# A nanobody against a polyketide cyclase

The target is a polyketide cyclase from Actinomycetota, possibly one domain of a larger protein. The site is mostly helical, formed by a stretch near the N terminus and by the C-terminal helix.

Target sequence: MASLRHERQVDAPADFVWAVIRDPASIPAWFPGIVSCTVEGTRRTIRTATGLEIPEEILVSDALLRRFAYRITAPLYELHVGTIDVFALDSHSSLCVYGTTALPDTLALIVAGATKGALEEIARLAETSYHQATE

The binder is a 121-residue nanobody, with starting sequence: QVQLVESGGGLVQAGGSLRLSCAASGRTLSIIKMGWFRQAPGKEREFVAVVVWVLDKTDYAHSVKGRFTISRDNAKNTVYLQMNSLKPEDTAVYYCAVKTIVNKKGDFDYWGQGTQVTVSS

Predicted starting complex, target first:
Amino acid sequence: MASLRHERQVDAPADFVWAVIRDPASIPAWFPGIVSCTVEGTRRTIRTATGLEIPEEILVSDALLRRFAYRITAPLYELHVGTIDVFALDSHSSLCVYGTTALPDTLALIVAGATKGALEEIARLAETSYHQATE
Amino acid sequence: QVQLVESGGGLVQAGGSLRLSCAASGRTLSIIKMGWFRQAPGKEREFVAVVVWVLDKTDYAHSVKGRFTISRDNAKNTVYLQMNSLKPEDTAVYYCAVKTIVNKKGDFDYWGQGTQVTVSS
């Protein structure tokens, strides 16, 4: 079992970062390699650029904590939990943390590589949206 | 993926008041700001008022400041435009607009169909 974590300081208030991630259907806009998804209640199915469809379950969407958690339910994963947490640092900056815990270890490492890229896009969207909102 | 429905337009005498409403539906969790624009015949569309949803901050065009008030109802994903002391030059089609977090341009990305406001002298 591997448990990996990426962190990014974001030059935007925590609520702008949370606005990027709180809609489960928004993932194609910020997760590189995901081209579309469907959402039914707590179930999400993502489609990758390579043509894979990956079923997921939304576990946590907590606006007070600014915590989003999900799992991949595809059989290739014995275990998967993905977590995104957003912390306010001050009125104009925040810390975003993207964690992955999964089995088998090789799939955990592949996912953690992708989540680093996703974290960068989350930050970019939040920063761009904050800048445009304050112009 | 966001639908906007305006209401509340009509004909009013100069000095009168109207209240416009704009209800958002669909993928409303992605909305970061919501506002009003207007277009008179033969003129370019112009900004009227906006609320930045995430910051709860409002802004107005100079021509309407002090006369118009934008407000919101978070539970209904609705914004209102209270228009007081109306003048004939306020006559236009009023459009509701939203910007979503996923729109990487700076522009508003969803628009209503508009509601006519006519101010007679």
């Amino acid at each position: 079992m591997a448990s990996l974590r990426h962190e990014r300081q974001v030059d935007a208030p925590a609520d702008f970062v949370w606005a990027v991630i709180r809609d489960p259907a928004s993932i194609p806009a910020w997760f590189p390699g995901i081209v579309s998804c469907t959402v039914e209640g707590t179930r999400r199915t993502i489609r990758t650029a390579t043509g894979l469809e990956i079923p997921e379950e939304i576990l946590v969407s907590d606006a007070l904590l600014r915590r989003f958690a999900y799992r991949i339910t595809a059989p290739l994963y014995e275990l998967h939990v993905g977590t995104i947490d957003v912390f306010a640092l001050d009125s104009h900056s925040s810390l975003c943390v993207y964690g992955t815990t999964a089995l088998p270890d090789t799939l955990a490492l592949i996912v953690a590589g992708a989540t680093k890229g996703a974290l960068e896009e989350i930050a970019r969207l939040a920063e761009t949206s904050y800048h445009q909102a304050t112009e | 993926q966001v639908q906007l429905v305006e209401s509340g337009g009509g004909l009013v005498q100069a000095g009168g008041s109207l209240r416009l409403s704009c209800a958002a539906s669909g993928r409303t969790l992605s909305i970061i700001k919501m506002g009003w624009f207007r277009q008179a015949p033969g003129k370019e569309r112009e900004f009227v008022a906006v609320v930045v949803w995430v910051l709860d901050k409002t802004d107005y065009a100079h021509s309407v400041k002090g006369r118009f008030t934008i407000s919101r109802d978070n539970a209904k994903n609705t914004v209102y435009l209270q228009m007081n002391s109306l003048k004939p030059e306020d006559t236009a089609v009023y459009y509701c607009a939203v910007k979503t977090i996923v729109n990487k341009k700076g522009d508003f990305d969803y628009w209503g169909q508009g509601t006519q406001v006519t101010v007679s002298s």

Numbering runs sequentially along each chain rather than by an antibody scheme. All structures and outcomes here are predictions from a structural model, unverified by experiment.

At the start, the binder's CDR1 puts R27 in a salt bridge with target D23, and L29 against target R22 and D23. In CDR2, V52 rests on target A133, while V54 and L55 cover target F16. In CDR3, I101, V102 and K104 lie against target A19, V20, A29 and L125. Each trial edits the parent sequence, meaning the best design so far, and is compared with it.

## CDR3 and the C-terminal helix

In trial 1, K104R/G106D likely favors complex formation by a wide margin. Binder K104 only leans on target L125. The arginine keeps that contact, forms a salt bridge with target E121 and hydrogen bonds to the target's A29 backbone, while its own backbone bonds to target Q132. Binder D106 packs against Q132, which the glycine only grazes. Elsewhere, binder R27 and K99 gain hydrogen bonds to target S26 and Q132, respectively. Arginine's reach and broad guanidinium group plausibly help, though the edits cannot be credited separately. Both are carried forward.

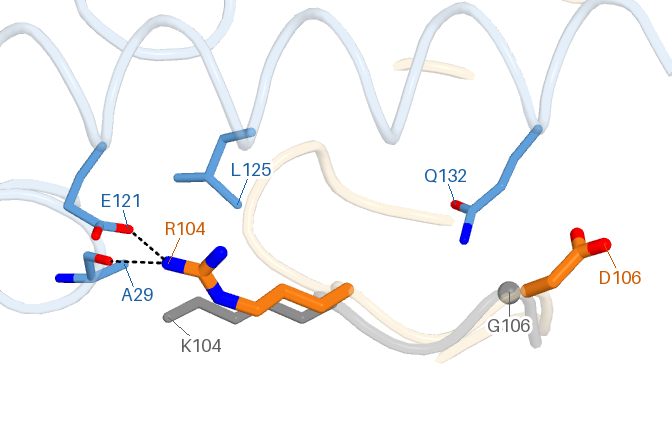
K104R/G106D near target A29, E121, L125 and Q132, with old side chains in gray, new ones in orange and target residues in blue. Each close-up shows one of several predicted models, with close polar atoms joined by dashes; the text counts only contacts that most of the models share.

## CDR1 and its neighbors

Trial 2, S30E/I32V, is in terms of predicted binding a long step backward. In the parent, these CDR1 residues hardly reach the target: S30 brushes D23, and I32 brushes A19 and S129. The variant cannot be docked with confidence, so its contacts are unknown. A glutamate beside the acidic D23 could be repelled, and valine shortens an already marginal reach.

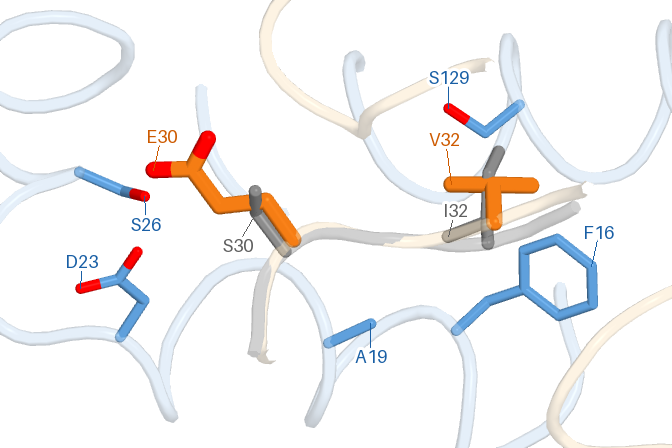
S30E/I32V overlaid on the parent's pose, with target F16, A19, D23, S26 and S129.

Trial 3 makes R27K/L55N, which from what the model says greatly diminishes binding. No reliable pose emerges. Binder R27 pairs with target D23, lies on A25 and bonds to S26, and lysine keeps the charge but offers fewer hydrogen-bonding geometries. In CDR2, a polar asparagine replaces the leucine covering target F16. Either change could be costly.

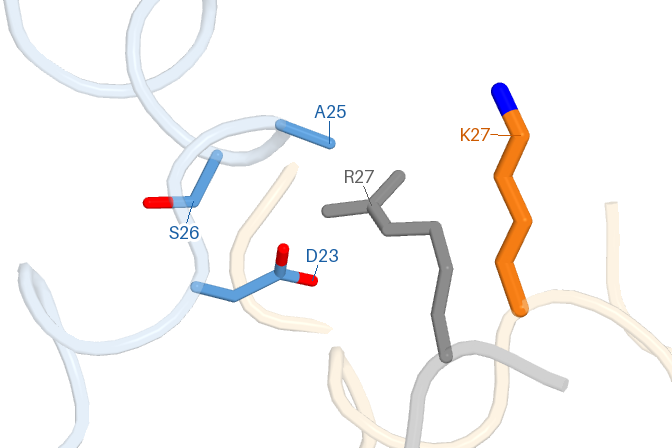
R27K beside target D23, A25 and S26.

In trial 4, S30A/I32F/K33E is likely very detrimental to binding. Binder A30 skims target D23 as the serine does, and F32 now reaches target F16 and S129, with binder I101 also meeting S129. But E33 gives up the lysine's faint contact with target Q132. In CDR3, R104 loses target L125 and Q132, and D106 also leaves Q132. The bulky ring or the reversed charge may be displacing that loop.

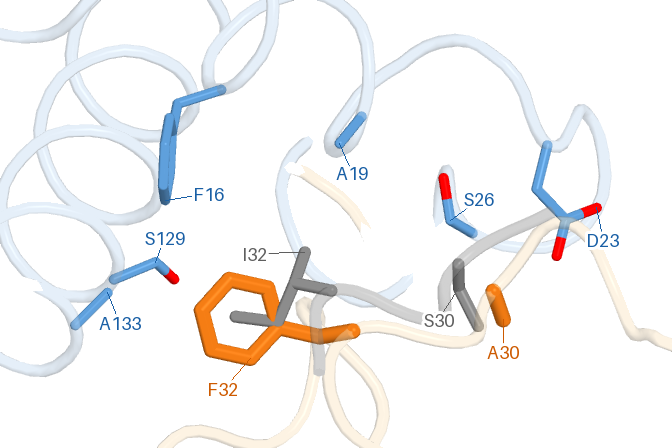
I32F and S30A among target F16, A19, D23, S26, S129 and A133.

Modelling trial 5, S30Q/I32L/N103I, suggests much poorer binding and leaves the pose uncertain. All the original side chains are peripheral, with CDR3's N103 just grazing target Q132, so the parent's contacts do not explain the drop.

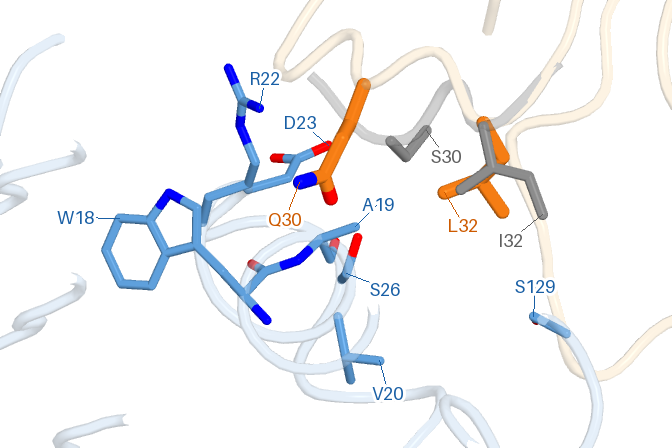
S30Q/I32L overlaid on the parent's pose, with target W18, A19, V20, R22, D23, S26 and S129.

## The CDR3 tip and the patch around F16

With the parent sequence as the baseline, trial 6, V102K/R104P, sharply lowers predicted affinity. The model cannot settle on a placement. Lysine puts a charge where binder V102 meets the methyl group of target A29. Proline removes the arginine's polar links to target E121 and A29, and it also restricts the loop's backbone and lacks an amide hydrogen.

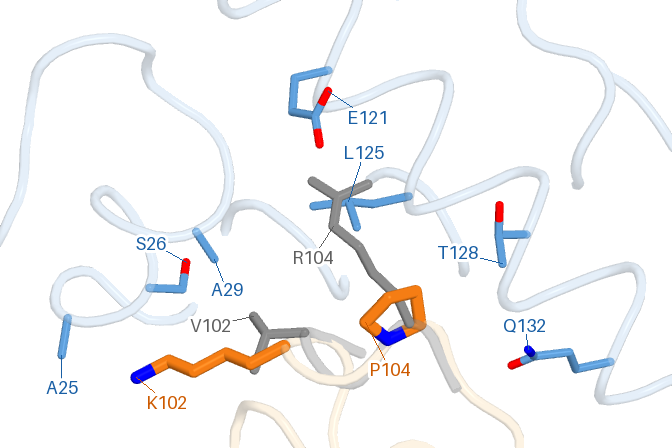
V102K/R104P near target A25, S26, A29, E121, L125, T128 and Q132.

In trial 7, I32L/V54I likely favors complex formation. Where binder I32 only brushes the surface, leucine packs on target F16 and S129. In CDR2, I54 keeps the valine's contacts with target D15 and F16 while adding a carbon. Binder I101 also gains F16 and S129, although K99 loses its hydrogen bond to target Q132. I read this as fuller aliphatic packing around the F16 ring. I32L also appears in trial 5, so either it depends on context or the accompanying edits cause that loss. Both edits join the parent sequence.

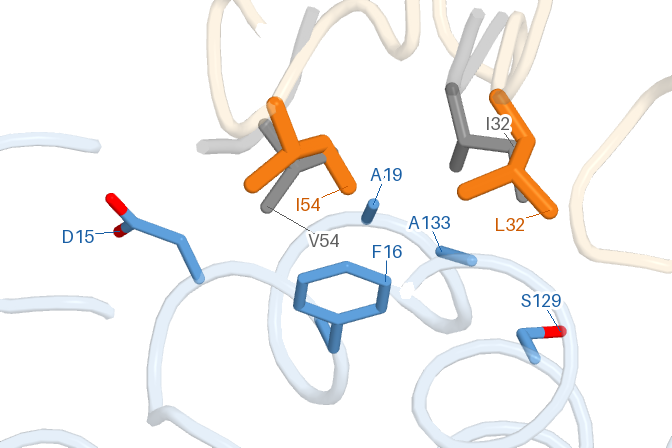
I32L/V54I with target D15, F16, A19, S129 and A133.

Trial 8, I101V/V102L/N103T, is in terms of predicted binding an improvement over the parent sequence. Binder V101 retains target A19, V20 and S129, but gives up F16 and a backbone hydrogen bond to S129. L102 extends beyond the valine's contact with target A29 to V20 and S26. T103 lightly touches target L125, where the asparagine by now has no stable partner, and binder R104 picks up target T128. Shifting bulk from 101 to 102 may fit this largely nonpolar surface better. All three edits are kept.

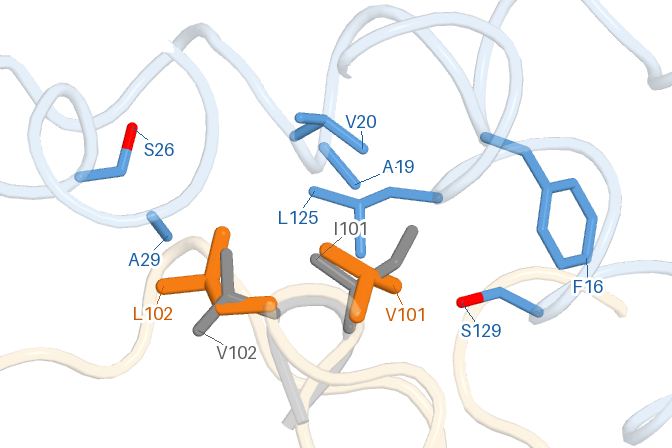
I101V and V102L against target F16, A19, V20, S26, A29, L125 and S129.

Trial 9 makes L32T/T103V, which from what the model says greatly weakens binding. The shorter, more polar T32 still meets target F16 but loses S129, and V103 slips away from target L125. Binder K33 loses a hydrogen bond that it makes in the current parent to the target's Q132 backbone, and R104 leaves target T128. D106 trades packing on Q132 for a hydrogen bond. Binder S30 gains a bond to the target's A19 backbone and L55 reaches target Y130, but these apparently do not make up for looser central packing.

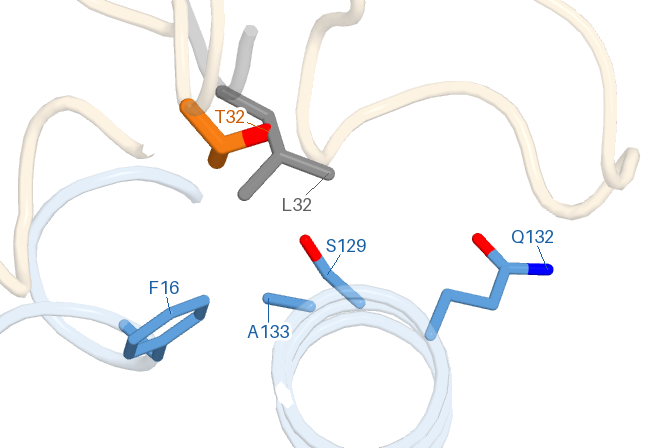
L32T with target F16, S129, Q132 and A133.

In trial 10, K33V/I54A is likely very harmful to binding, and no dependable pose is found. A valine side chain cannot replace binder K33's hydrogen bond to the Q132 backbone, and alanine removes most of what I54 lays against target D15 and F16. Both are plausible causes.

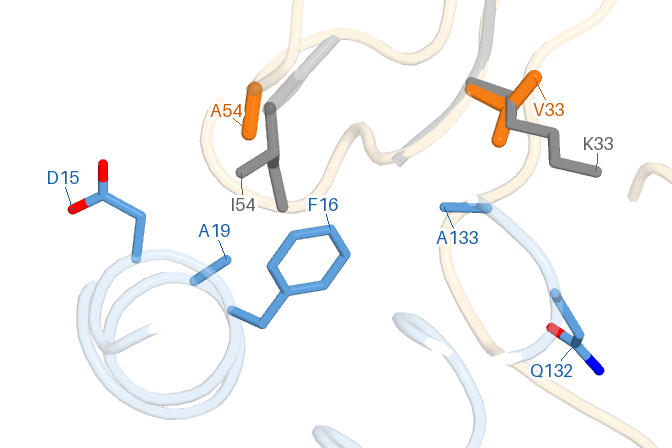
K33V/I54A overlaid on the parent's pose, with target D15, F16, A19, Q132 and A133.

## Around D23, A29 and Q132

Modelling trial 11, L29S/V52F, suggests far poorer binding. Binder L29 now packs on target R22 and D23, whereas serine offers only a backbone hydrogen bond to R22. In CDR2, F52 adds target Q132 to the valine's contact with A133, and binder K57 bonds to the backbone of target E135. However, binder K33, R104 and D106 all lose their hold on Q132, perhaps because the ring crowds them out.

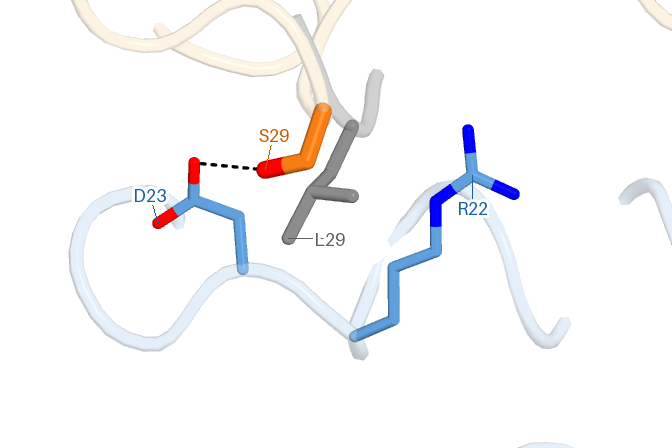
L29S beside target R22 and D23.

Against the parent sequence, trial 12, L29Y/L102R, steeply lowers predicted affinity and yields no convincing complex. Tyrosine may be too large for the leucine's place against target R22 and D23. Arginine brings a long, charged side chain to target V20, S26 and A29, which offer no countercharge.

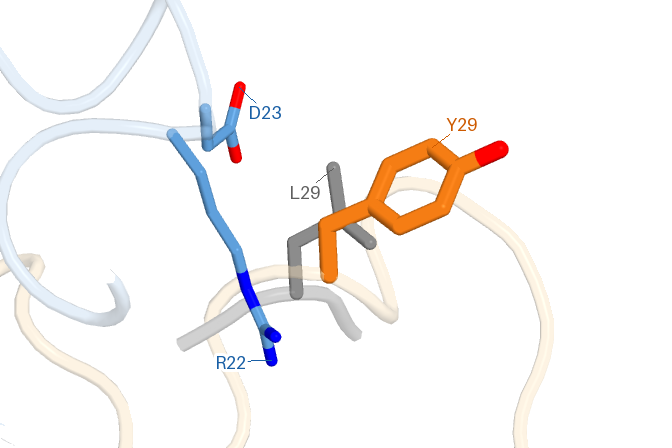
L29Y beside target R22 and D23.

In trial 13, L55Y/K99L/L102F likely disfavors complex formation, and strongly so. Binder Y55 keeps target F16 and adds Y130, while F102 keeps the leucine's partners and adds target L125. L99, like the lysine, scarcely meets target Q132, and binder V101 gains a backbone bond to target S129. Yet binder I54 loses target D15, and R104 loses T128 and Q132. The rings may gain their contacts by pushing neighbors out of place.

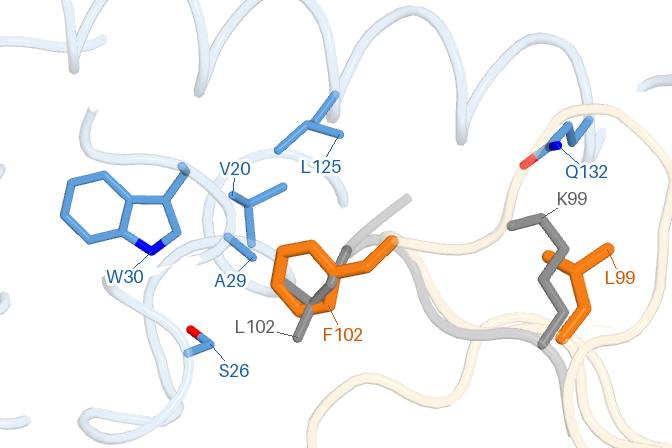
K99L and L102F among target V20, S26, A29, W30, L125 and Q132.

Trial 14, R27K/L102Y/R104H, is in terms of predicted binding a major setback. Binder K27 loses the salt bridge to target D23 and only skims D23 and A25. Y102 keeps the leucine's packing and hydrogen bonds to target S26 and the A19 and V20 backbone. In this parent, binder R104 no longer pairs with target E121 and instead sits near the like-charged R124. H104 bonds to R124 and packs on it and L125, keeping the backbone bond to Q132 but leaving T128. Binder S30 and K99 gain hydrogen bonds, while D106 loses Q132. The broken salt bridge is a natural suspect, since trial 3 shares R27K, but neither trial isolates it.

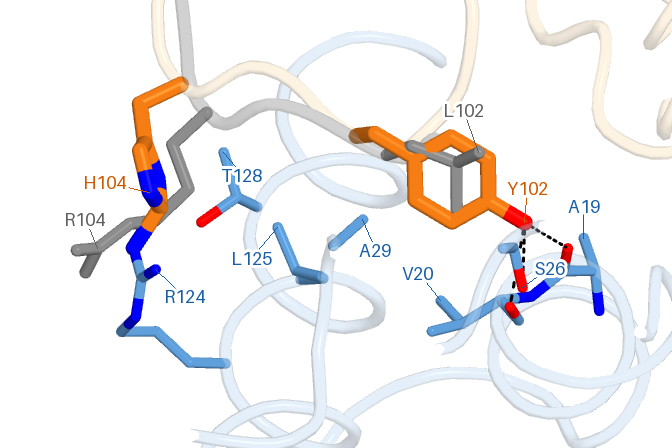
L102Y and R104H with target A19, V20, S26, A29, R124, L125 and T128.

Trial 15 makes R27A/R104I, which from what the model says severely diminishes binding. Its pose is unresolved. Alanine cannot pair with target D23. Isoleucine removes the like charge near target R124, but is shorter and β-branched, and may not reproduce the arginine's fit along T128 and Q132.

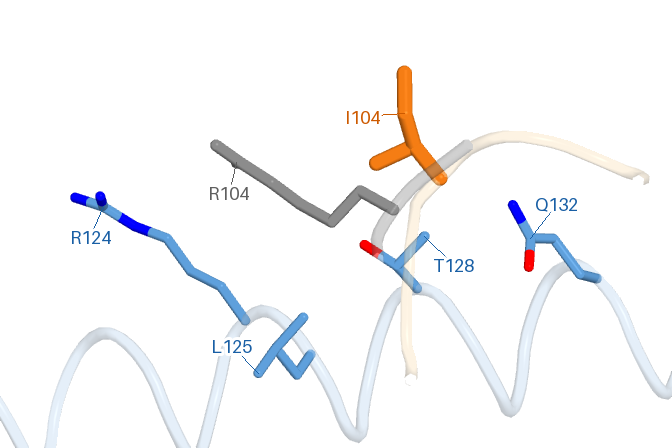
R104I overlaid on the parent's pose, with target R124, L125, T128 and Q132.

## The whole interface

The best design comes from trial 8 and carries I32L/V54I/I101V/V102L/N103T/K104R/G106D. It is predicted to bind far better than the starting nanobody, with a confidently modelled interface.

Final sequence: QVQLVESGGGLVQAGGSLRLSCAASGRTLSILKMGWFRQAPGKEREFVAVVVWILDKTDYAHSVKGRFTISRDNAKNTVYLQMNSLKPEDTAVYYCAVKTVLTRKDDFDYWGQGTQVTVSS

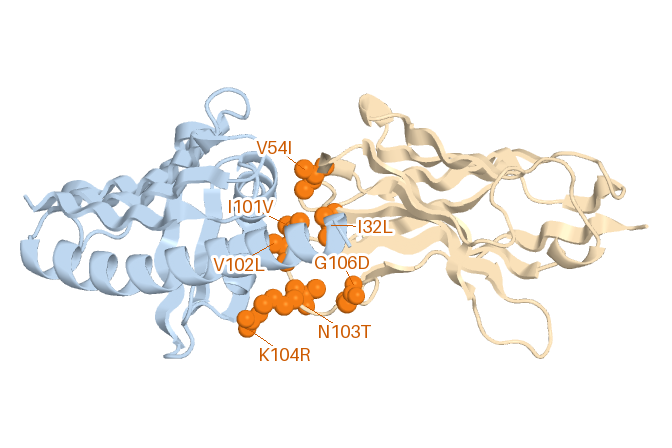
The final complex, with the target in pale blue, the binder in pale orange and side chains that differ from the start as orange spheres.

## What the target wants

Every trial combines edits, so preferences at single positions are inferences. The predictions favor medium-sized aliphatic side chains in the center: binder L32, I54 and L55 around target F16, V101 on A19, V20 and S129, and L102 on V20, S26 and A29. Binder L29 against target R22 and D23, and V52 against A133, extend that packing.

At the edges, they favor binder R27 paired with target D23, and K33, R104 and D106 gathered around target Q132. Arginine remains the preferred residue at 104 even with target R124 nearby.

The predictions argue against replacing either of these arginines, putting a positive charge at 102, swapping the packing residues for small polar ones, or introducing aromatic rings at 29, 32, 52, 55 or 102. Extra contacts alone are a poor guide, since the variants that gain some while loosening the grip on Q132 at positions 33, 104 or 106 all fare worse in the model.